Mutating an antibody Fv against an archaeal ABM domain

The surface this antibody covers spans helices, strands and loops of an ABM domain-containing protein from a Candidatus Bathyarchaeota archaeon. It is rich in arginine and lysine, with small nonpolar side chains lying among the charges.

Target sequence: MQVMTVVEGEISKARTKDFLSRYASVGAQSKPPGWKRSMLLHDPDEEGLYRISTLWDSREALEQMRKNTKVPFAVQIFRTHAAQPNVRIFEVPLAFEA

Starting Fv: VH: QVQLVQSGAEVKETGESLNISCKVSGNSFTNYLISWVRQMPGNGLEWMGRIAPDDSFTNYRPSFQGHVTISADKSTSTAYLQWRSLKASDTAMYYCARIIIGDGEDEDLIGVLDIWGQGTMVTVSS VL: EIVMTQSPLTLPVTPGAPASISCRSSQSLLGFPSPNDLDWYLQKPGQSPQLLIYLLDDRFSGVPDRFSGSGSGTDFTLKISRVEAEDVGVYYCMQSVRGYDFGQGTRLEIK

Predicted structure:
């Protein structure tokens, strides 16, 4: 069963450009086993509200990453930009790709 | 070498306004926030809120939202904790403390309260 | 808000003896994005708090190796292998996974 993590936080206007740049640089790095993809989402109705969604092959893969890393990358990017993010974890029973 | 230096003790009456300060002295190459922490007499520590001095981005503990104002003056490297109308229950020791958020010597320290001010005792009599 | 509960509230210790301080969270920190954000602070008599341990078990610069931290989920422990006179004060755990919540403190005393 695939899972999706959604890490959400508020980024001040002054920090937005560097936040986006830091997320982009993570995309160029090697990924933990079971990581499939990530998206950075901006809520157009709430200035400063950002979400990082990450698709994982399984709950086990997510938990292994959490064992190997004291602070997960998505959380760290928010924290280095003065946010204290929240996380939700979703199971993904069905998905379609174009 | 970085120090947080707070303003002196205050003796006030209920209903008065108050502004206490926390000045960051020394050179710092680390991005940081300033937090305020309350310690009521005989009690433990209670985090009140934090501010980014560079852009005044603030977050409050919900129980303090609307009861105090946290602000900063980037030009003087000073953070402030302000009351419009003091209550007797505001009698406490108030600390400022630095939160590391930038690229420093150890990214594992992001989010800790690594340097504390000396405290400002506020006494409010009715 | 996560309630952090420490025990004991007062801990008298013979010099040279070990000490152990418990900290329990009202909900598991494992449900949060950074579940290891559990820190320990010491407030010596008449002083401001100072950081001892961060990320569960990492000692801050200058902290002696007789201090160690451990735990996971809801149960966290600070240990002092050999208590010295300079260790007297109030110890606080703090979670920083959601907001910042301190425990109520444990007063370490030399008996």
């Amino acid at each position: 069963m695939q899972v999706m993590t959604v890490v959400e936080g508020e980024i001040s206007k002054a920090r937005t450009k560097d936040f986006l740049s830091r997320y982009a640089s993570v995309g160029a790095q090697s990924k933990p086993p079971g990581w499939k993809r990530s998206m950075l989402l901006h809520d157009p109705d709430e200035e400063g509200l950002y979400r990082i969604s990450t698709l994982w092959d399984s709950r086990e893969a997510l938990e292994q990453m959490r064992k190997n890393t004291k602070v997960p990358f998505a959380v760290q990017i928010f924290r280095t930009h003065a946010a204290q993010p929240n996380v939700r974890i979703f199971e993904v029973p069905l998905a379609f790709e174009a | 070498q970085v120090q947080l230096v707070q303003s002196g003790a205050e003796v006030k009456e209920t209903g008065e306004s108050l502004n206490i300060s926390c000045k960051v002295s020394g050179n710092s190459f680390t991005n940081y926030l300033i937090s305020w922490v309350r310690q009521m007499p005989g009690n433990g520590l209670e985090w009140m809120g934090r501010i980014a001095p560079d852009d005044s981005f603030t977050n409050y503990r919900p129980s303090f939202q609307g009861h105090v104002t946290i602000s900063a003056d980037k030009s003087t490297s000073t953070a402030y904790l302000q009351w419009r109308s003091l209550k007797a229950s505001d009698t406490a020791m108030y600390y400022c403390a630095r939160i590391i958020i930038g690229d420093g010597e150890d990214e594992d320290l992001i989010g800790v309260l690594d340097i504390w001010g000396q405290g400002t005792m506020v006494t409010v009599s009715s | 808000e996560i309630v952090m509960t420490q025990s004991p509230l007062t801990l008298p210790v013979t010099p040279g003896a070990p000490a152990s301080i418990s900290c329990r969270s009202s909900q598991s920190l494992l449900g949060f994005p950074s579940p290891n954000d559990l820190d320990w602070y010491l407030q010596k008599p008449g002083q401001s708090p100072q950081l001892l341990i961060y990320l569960l078990d990492d000692r801050f610069s200058g902290v002696p190796d007789r201090f160690s931290g451990s735990g996971s989920g809801t149960d966290f422990t600070l240990k002092i292998s050999r208590v010295e006179a300079e260790d007297v004060g109030v110890y606080y755990c703090m979670q920083s996974v959601r907001g910042y919540d301190f425990g109520q403190g444990t007063r370490l005393e030399i008996k």

All structures and binding effects here come from evaluating computer-modelled interfaces, not from measurement. Antibody residues carry the prefix HC (heavy chain) or LC (light chain) and are numbered sequentially along each chain; unprefixed residues belong to the target. Each design is built on and compared with the baseline, the best design so far, and its mutations are carried forward only if it replaces that baseline.

At the start, HC D55 forms a salt bridge with R15, HC D103 with R22, LC D37 with R79, and both LC D57 and LC D58 with K70. HC F57 rests against E10 and S12, and LC P33 against V75 and V87.

Should HC R50L + HC A52Y + HC D55H + HC I110W be made, recognition of the target is predicted to deteriorate. In the baseline, HC R50 hydrogen-bonds to the A82 backbone, HC D55 engages S12, A14 and R15, and HC I110 lies against R79. The variant cannot be placed reliably on the target, so the loss of these contacts is only a plausible explanation.

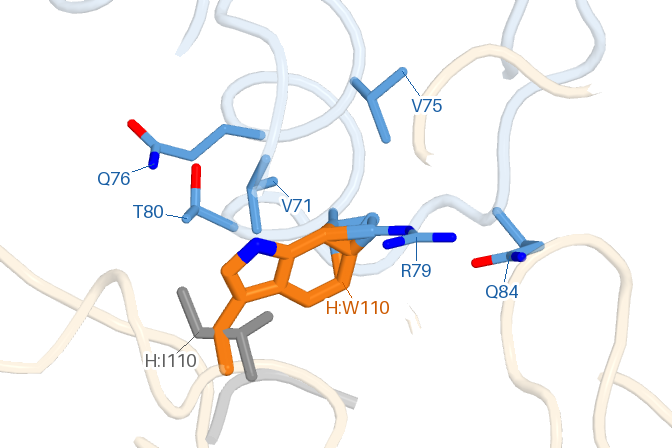
HC I110W near V75, Q76, R79 and T80, with the old side chain gray, the new one orange and target residues blue. Here and below, any dashes link polar atoms that lie close in one sampled model; the text counts only contacts that most of the models share.

Incorporating LC V97A is expected to boost affinity greatly. The valine in CDR-L3 only grazes P85, whereas the alanine hydrogen-bonds to R79 through its backbone. New bonds also join HC R50 to the A83 backbone and LC N36 to the K70 backbone. The smaller side chain probably lets the loop settle more closely. This design becomes the baseline.

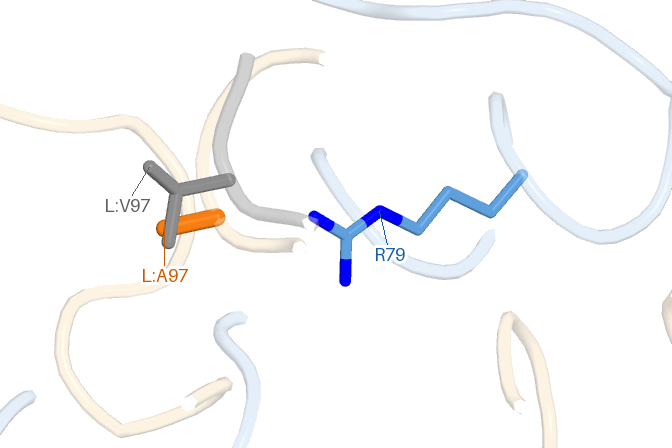
LC V97A beside R79.

Against the target, the LC N36Y variant is predicted to perform worse than the baseline. The CDR-L1 asparagine bonds to the K70 backbone; tyrosine instead lies against K70 and bonds to the R66 backbone. LC L55 gains a backbone bond to K70, but HC N59 loses its packing on Q84. In this setting, accommodating the ring may cost more than it returns.

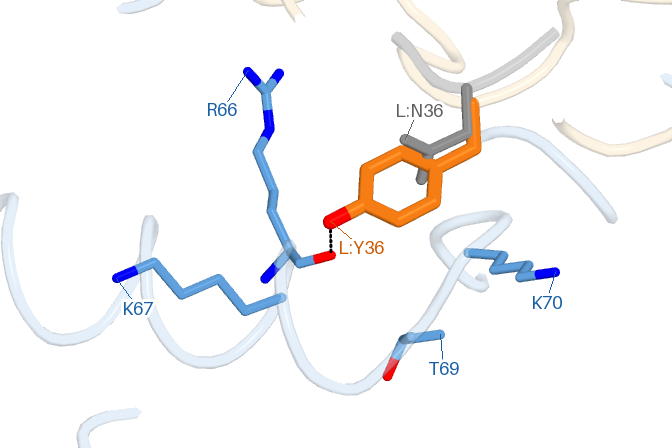
LC N36Y with R66, K67, T69 and K70.

If HC D106N + LC P33L + LC A97V + LC R98K is introduced, modelled binding weakens. The antibody shifts, and LC L33 reaches T5, L62 and P72 while leaving V75 and N86. Restoring LC V97 removes the backbone bond to R79, and LC K98 fails to reproduce the arginine's hydrogen bond to N86. HC position 106 has no stable contact either way. The CDR-L3 losses may outweigh the new packing.

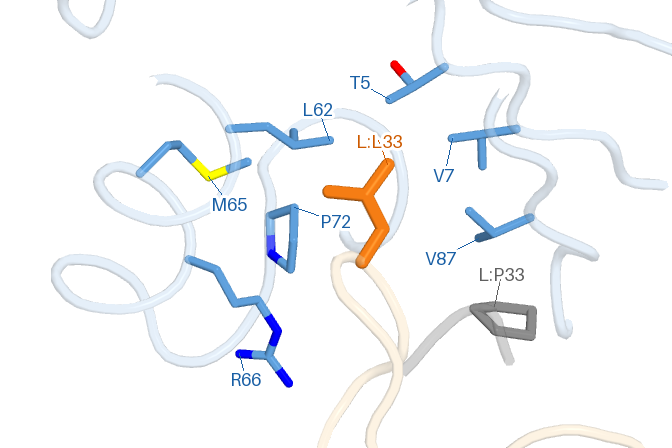
LC P33L near T5, L62, P72 and V87, with the old binder superimposed on the new pose.

Should LC R98A be made, predicted recognition deteriorates sharply. Alanine cannot replace the arginine's hydrogen bond to N86 and finds no lasting contact of its own, while HC N59 comes away from Q84. With nothing offered in exchange, the hold on this stretch of the target appears to loosen.

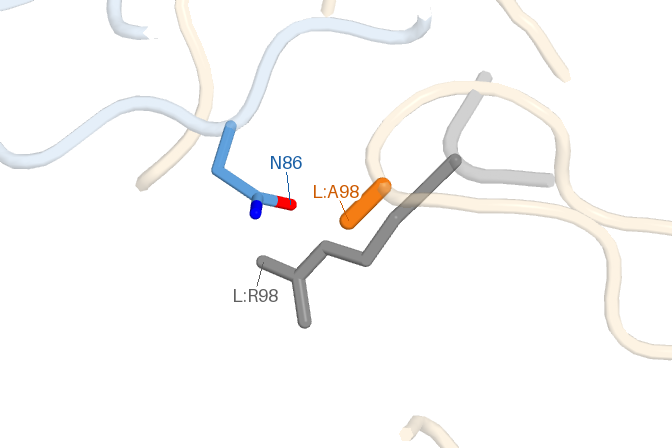
LC R98A beside N86.

Incorporating LC S34F is computed to reduce affinity. The serine makes only glancing contacts, whereas phenylalanine packs against T5, P72, V87 and I89 and bonds to R66 through its backbone. Across the interface, however, HC R50 loses A83 and Q84, and HC F57 loses A82. Fitting the bulky ring seems to disturb CDR-H2, despite a new salt bridge from HC D54 to R15.

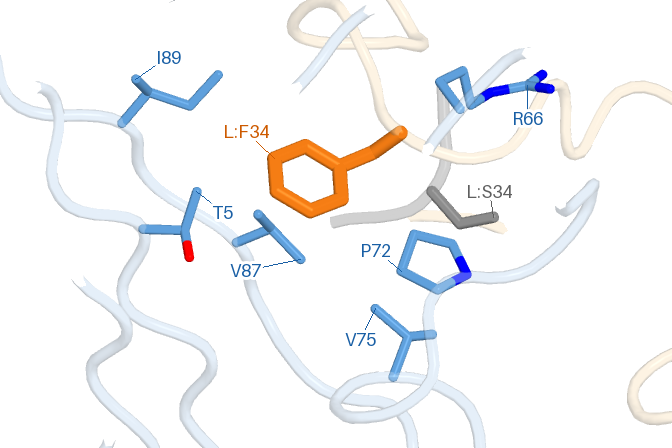
LC S34F among T5, P72, V87 and I89, with the old binder superimposed on the new pose.

The LC G31D + LC N36S variant is predicted to perform better than the baseline. LC D31 brushes V87, as the glycine does. LC S36 trades the bond to the K70 backbone for packing against that residue, and LC L55 gains a backbone bond to it. Added negative charge may suit this basic surface, although neither mutation is tested alone. Both are carried forward.

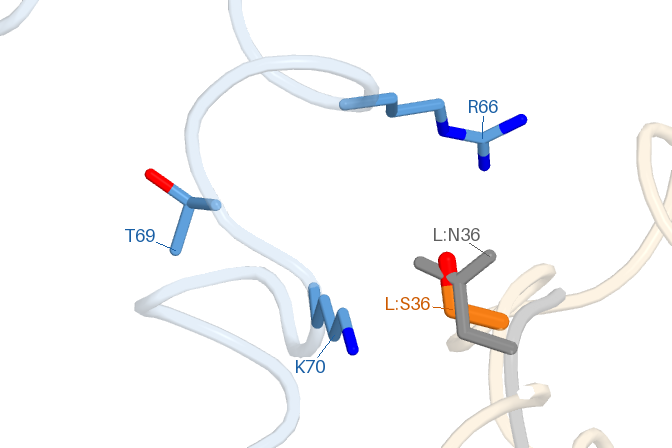
LC N36S with R66, T69 and K70.

If HC D55W + HC F57Y + HC D103T + LC P33E is introduced, binding is expected to weaken greatly. No dependable model of the complex emerges. Tryptophan removes the charge that pairs with R15, and glutamate puts a charge where proline meets V75, N86 and V87; either could be costly. Tyrosine adds a hydroxyl to the ring lying on E10, S12 and A82, while HC D103 has no stable contact to lose in this baseline.

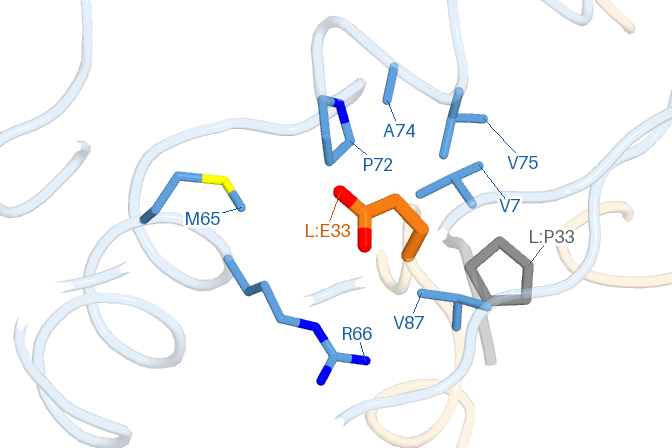
LC P33E near P72, V75 and V87.

Should HC D108L + LC S36Y + LC R98A + LC G99L be made, recognition is predicted to improve. LC Y36 keeps the packing on K70 and bonds to the K67 backbone, LC L99 packs against Q84, and HC L108 just reaches V71. HC E107 gains a bond to Q76, LC S34 bonds to the K70 backbone, and LC P33 extends onto P85. The bond from LC R98 to N86 disappears, as do heavy-chain contacts with A83 and Q84. LC Y36 and LC A98 are each unfavorable when introduced alone earlier, so their effects probably depend on their surroundings, with LC L99 perhaps compensating for the arginine. All four mutations enter the baseline.

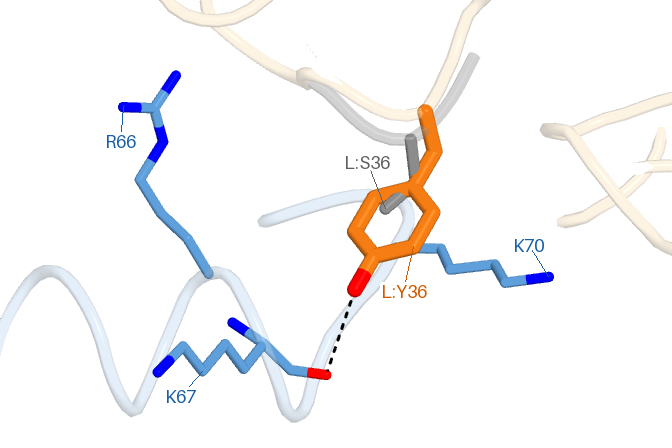
LC S36Y with R66, K67 and K70.

Incorporating HC D55I + HC F57K + LC F32W + LC L55W is expected to reduce affinity substantially. Isoleucine gives up the S12 hydrogen bond and R15 salt bridge, and lysine replaces aromatic packing with bonds to the E10 and A82 backbones. HC R50 also loses its bond to A82. Both tryptophans preserve the existing contacts, which points to CDR-H2 as the likelier source of the loss.

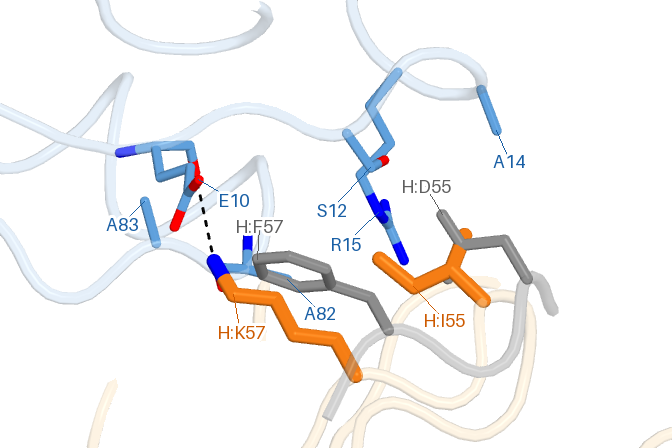
HC D55I + HC F57K facing E10, S12, R15 and A82.

Against the target, the LC L55Q + LC A97E variant performs far worse than the baseline in the predictions. Glutamate gains a salt bridge with R79 and retains the backbone bond that LC A97 now makes to Q84. Glutamine, however, loses the leucine's packing on K70 and V71, while LC P33 leaves P85 and LC Y36 loses its K67 bond. The new charge pair apparently cannot repay the poorer fit.

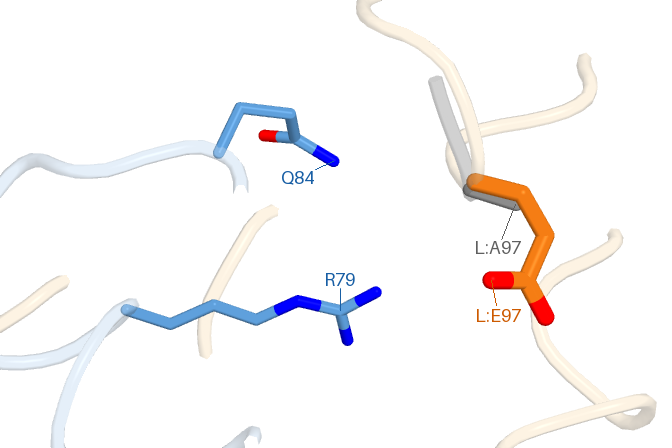
LC A97E with R79 and Q84.

If HC D55N + HC F57Y + HC G104I + LC Y36T is introduced, predicted binding weakens. Asparagine keeps the S12 and A14 contacts but, being neutral, forfeits the R15 salt bridge. HC Y57 and LC T36 make no persistent contact, and HC I104 merely skims Q76. Although LC D31 now engages V87, CDR-L1 loses its backbone bonds to R66, suggesting that both chains contribute to the decline.

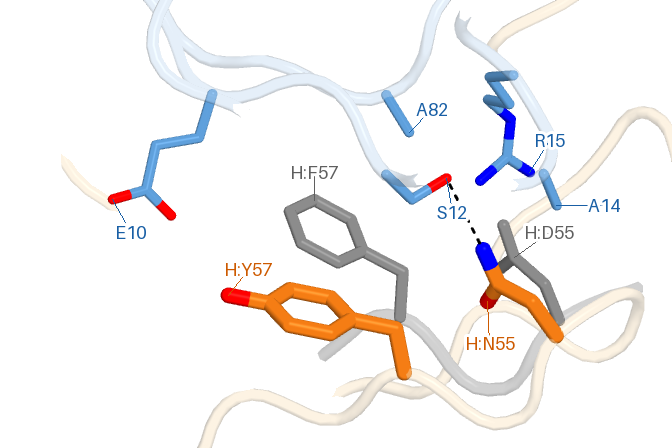
HC D55N + HC F57Y near E10, S12, A14 and R15.

Should HC L33N + LC F32W + LC S34R + LC Y36F be made, recognition is expected to deteriorate markedly. The variant's placement is uncertain, so its contacts offer no explanation. Chemically, LC F36 lacks the hydroxyl that likely bonds to the K67 backbone, and LC R34 brings positive charge to a position that bonds to K70. HC L33 has only a faint contact with A82 to lose.

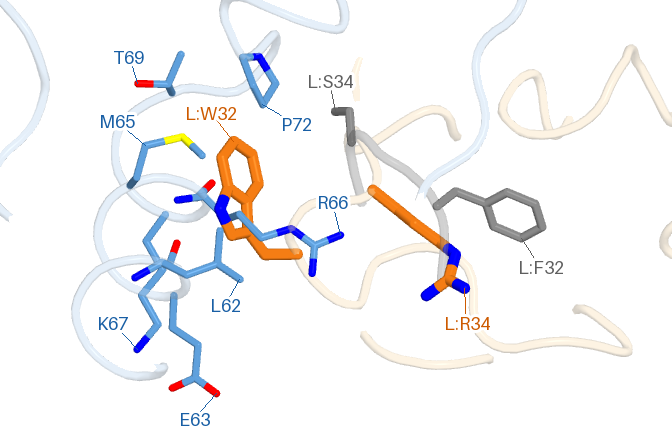
LC F32W + LC S34R near E63, R66 and K67, with the variant superimposed on the earlier pose.

Incorporating HC G104E + HC I110E + LC L55E + LC L99T is predicted to reduce affinity greatly. Polar groups replace the nonpolar side chains by which HC I110 meets R79 and T80, LC L55 meets K70 and V71, and LC L99 meets Q84. No reliable complex results, but the outcome suggests that negative charge cannot stand in for packing, even beside basic residues.

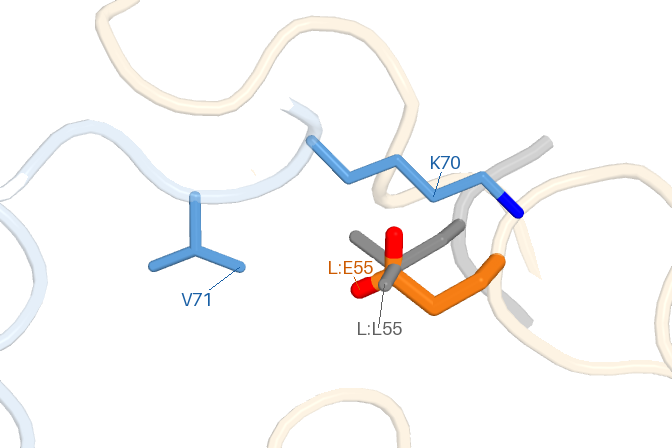
LC L55E beside K70 and V71.

The HC F57H + HC G104E + LC P33N + LC S34V variant is computed to perform far worse than the baseline. Histidine loses the packing on E10, S12 and A82, and asparagine only skims the V75, P85 and V87 patch that proline covers. Valine gives up the serine's bond to the K70 backbone, and HC E104 finds no steady partner. Looser packing by both chains is a likely cause.

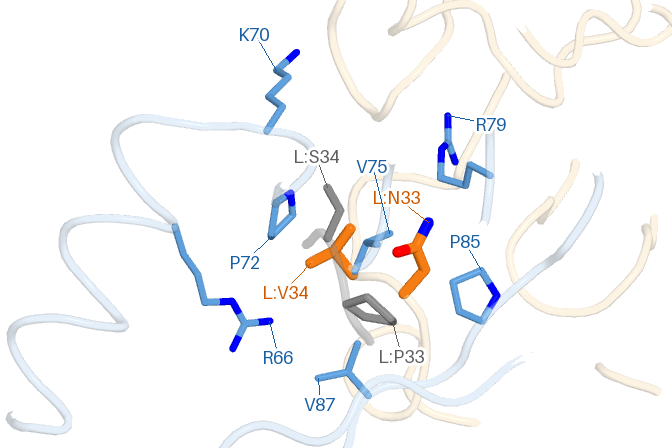
LC P33N + LC S34V with K70, V75, P85 and V87.

If HC F57Y + HC I101Q + LC S96I + LC Y100R is introduced, modelled binding weakens considerably. HC Y57 retains S12 but loses E10 and A82, and the backbone bond from LC position 96 moves from Q84 to R79. HC Q101 still lies against A82, and LC R100 remains marginal. Lost contacts with A14, P85 and K67 suggest a wider disturbance that a new salt bridge from HC E107 to R22 does not offset.

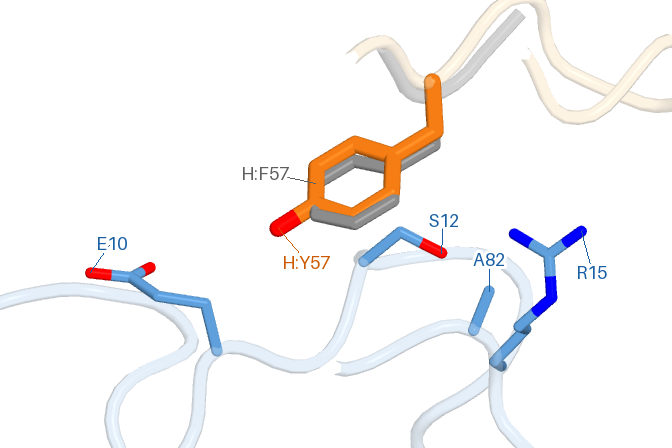
HC F57Y with E10, S12, R15 and A82.

The best design overall carries HC D108L + LC G31D + LC N36Y + LC V97A + LC R98A + LC G99L. Its interface is modelled with confidence, and it is predicted to bind far better than the starting antibody.

Final Fv: VH: QVQLVQSGAEVKETGESLNISCKVSGNSFTNYLISWVRQMPGNGLEWMGRIAPDDSFTNYRPSFQGHVTISADKSTSTAYLQWRSLKASDTAMYYCARIIIGDGEDELLIGVLDIWGQGTMVTVSS VL: EIVMTQSPLTLPVTPGAPASISCRSSQSLLDFPSPYDLDWYLQKPGQSPQLLIYLLDDRFSGVPDRFSGSGSGTDFTLKISRVEAEDVGVYYCMQSAALYDFGQGTRLEIK

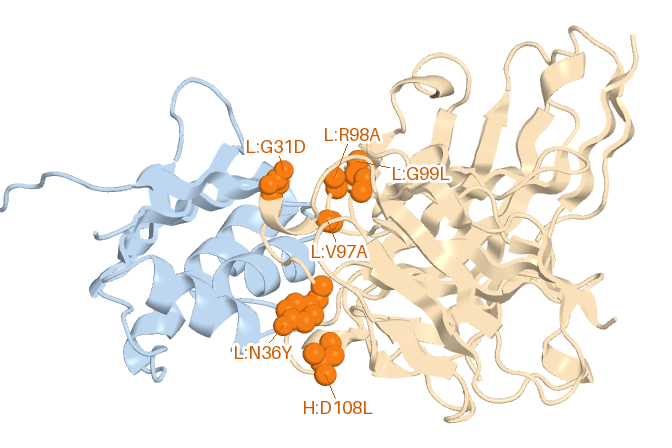
The final complex, with the target pale blue, the binder pale orange and side chains that differ from the start as orange spheres.

The predictions favor a binder that meets this target's basic residues with well-placed aspartates: HC D55 for R15, LC D37 for R79, and LC D57 and LC D58 for K70. Between them, they favor nonpolar packing, with HC F57 on E10, S12 and A82, HC I110 on R79 and T80, LC P33 on the patch around V75 and V87, and LC L55 on K70 and V71. A small side chain at LC position 97 is the one gain demonstrated in isolation. Serine suits LC position 34, while LC Y36, LC A98 and LC L99 are supported only as part of a combination.

The predictions disfavor bulk at LC positions 34 and 97, and removal of LC R98 without accompanying changes. Designs that neutralize HC D55, replace HC F57 or make the packing residues polar also fare worse, though always with several mutations at once. A new contact appears worthwhile only when it outweighs what it displaces elsewhere in the interface.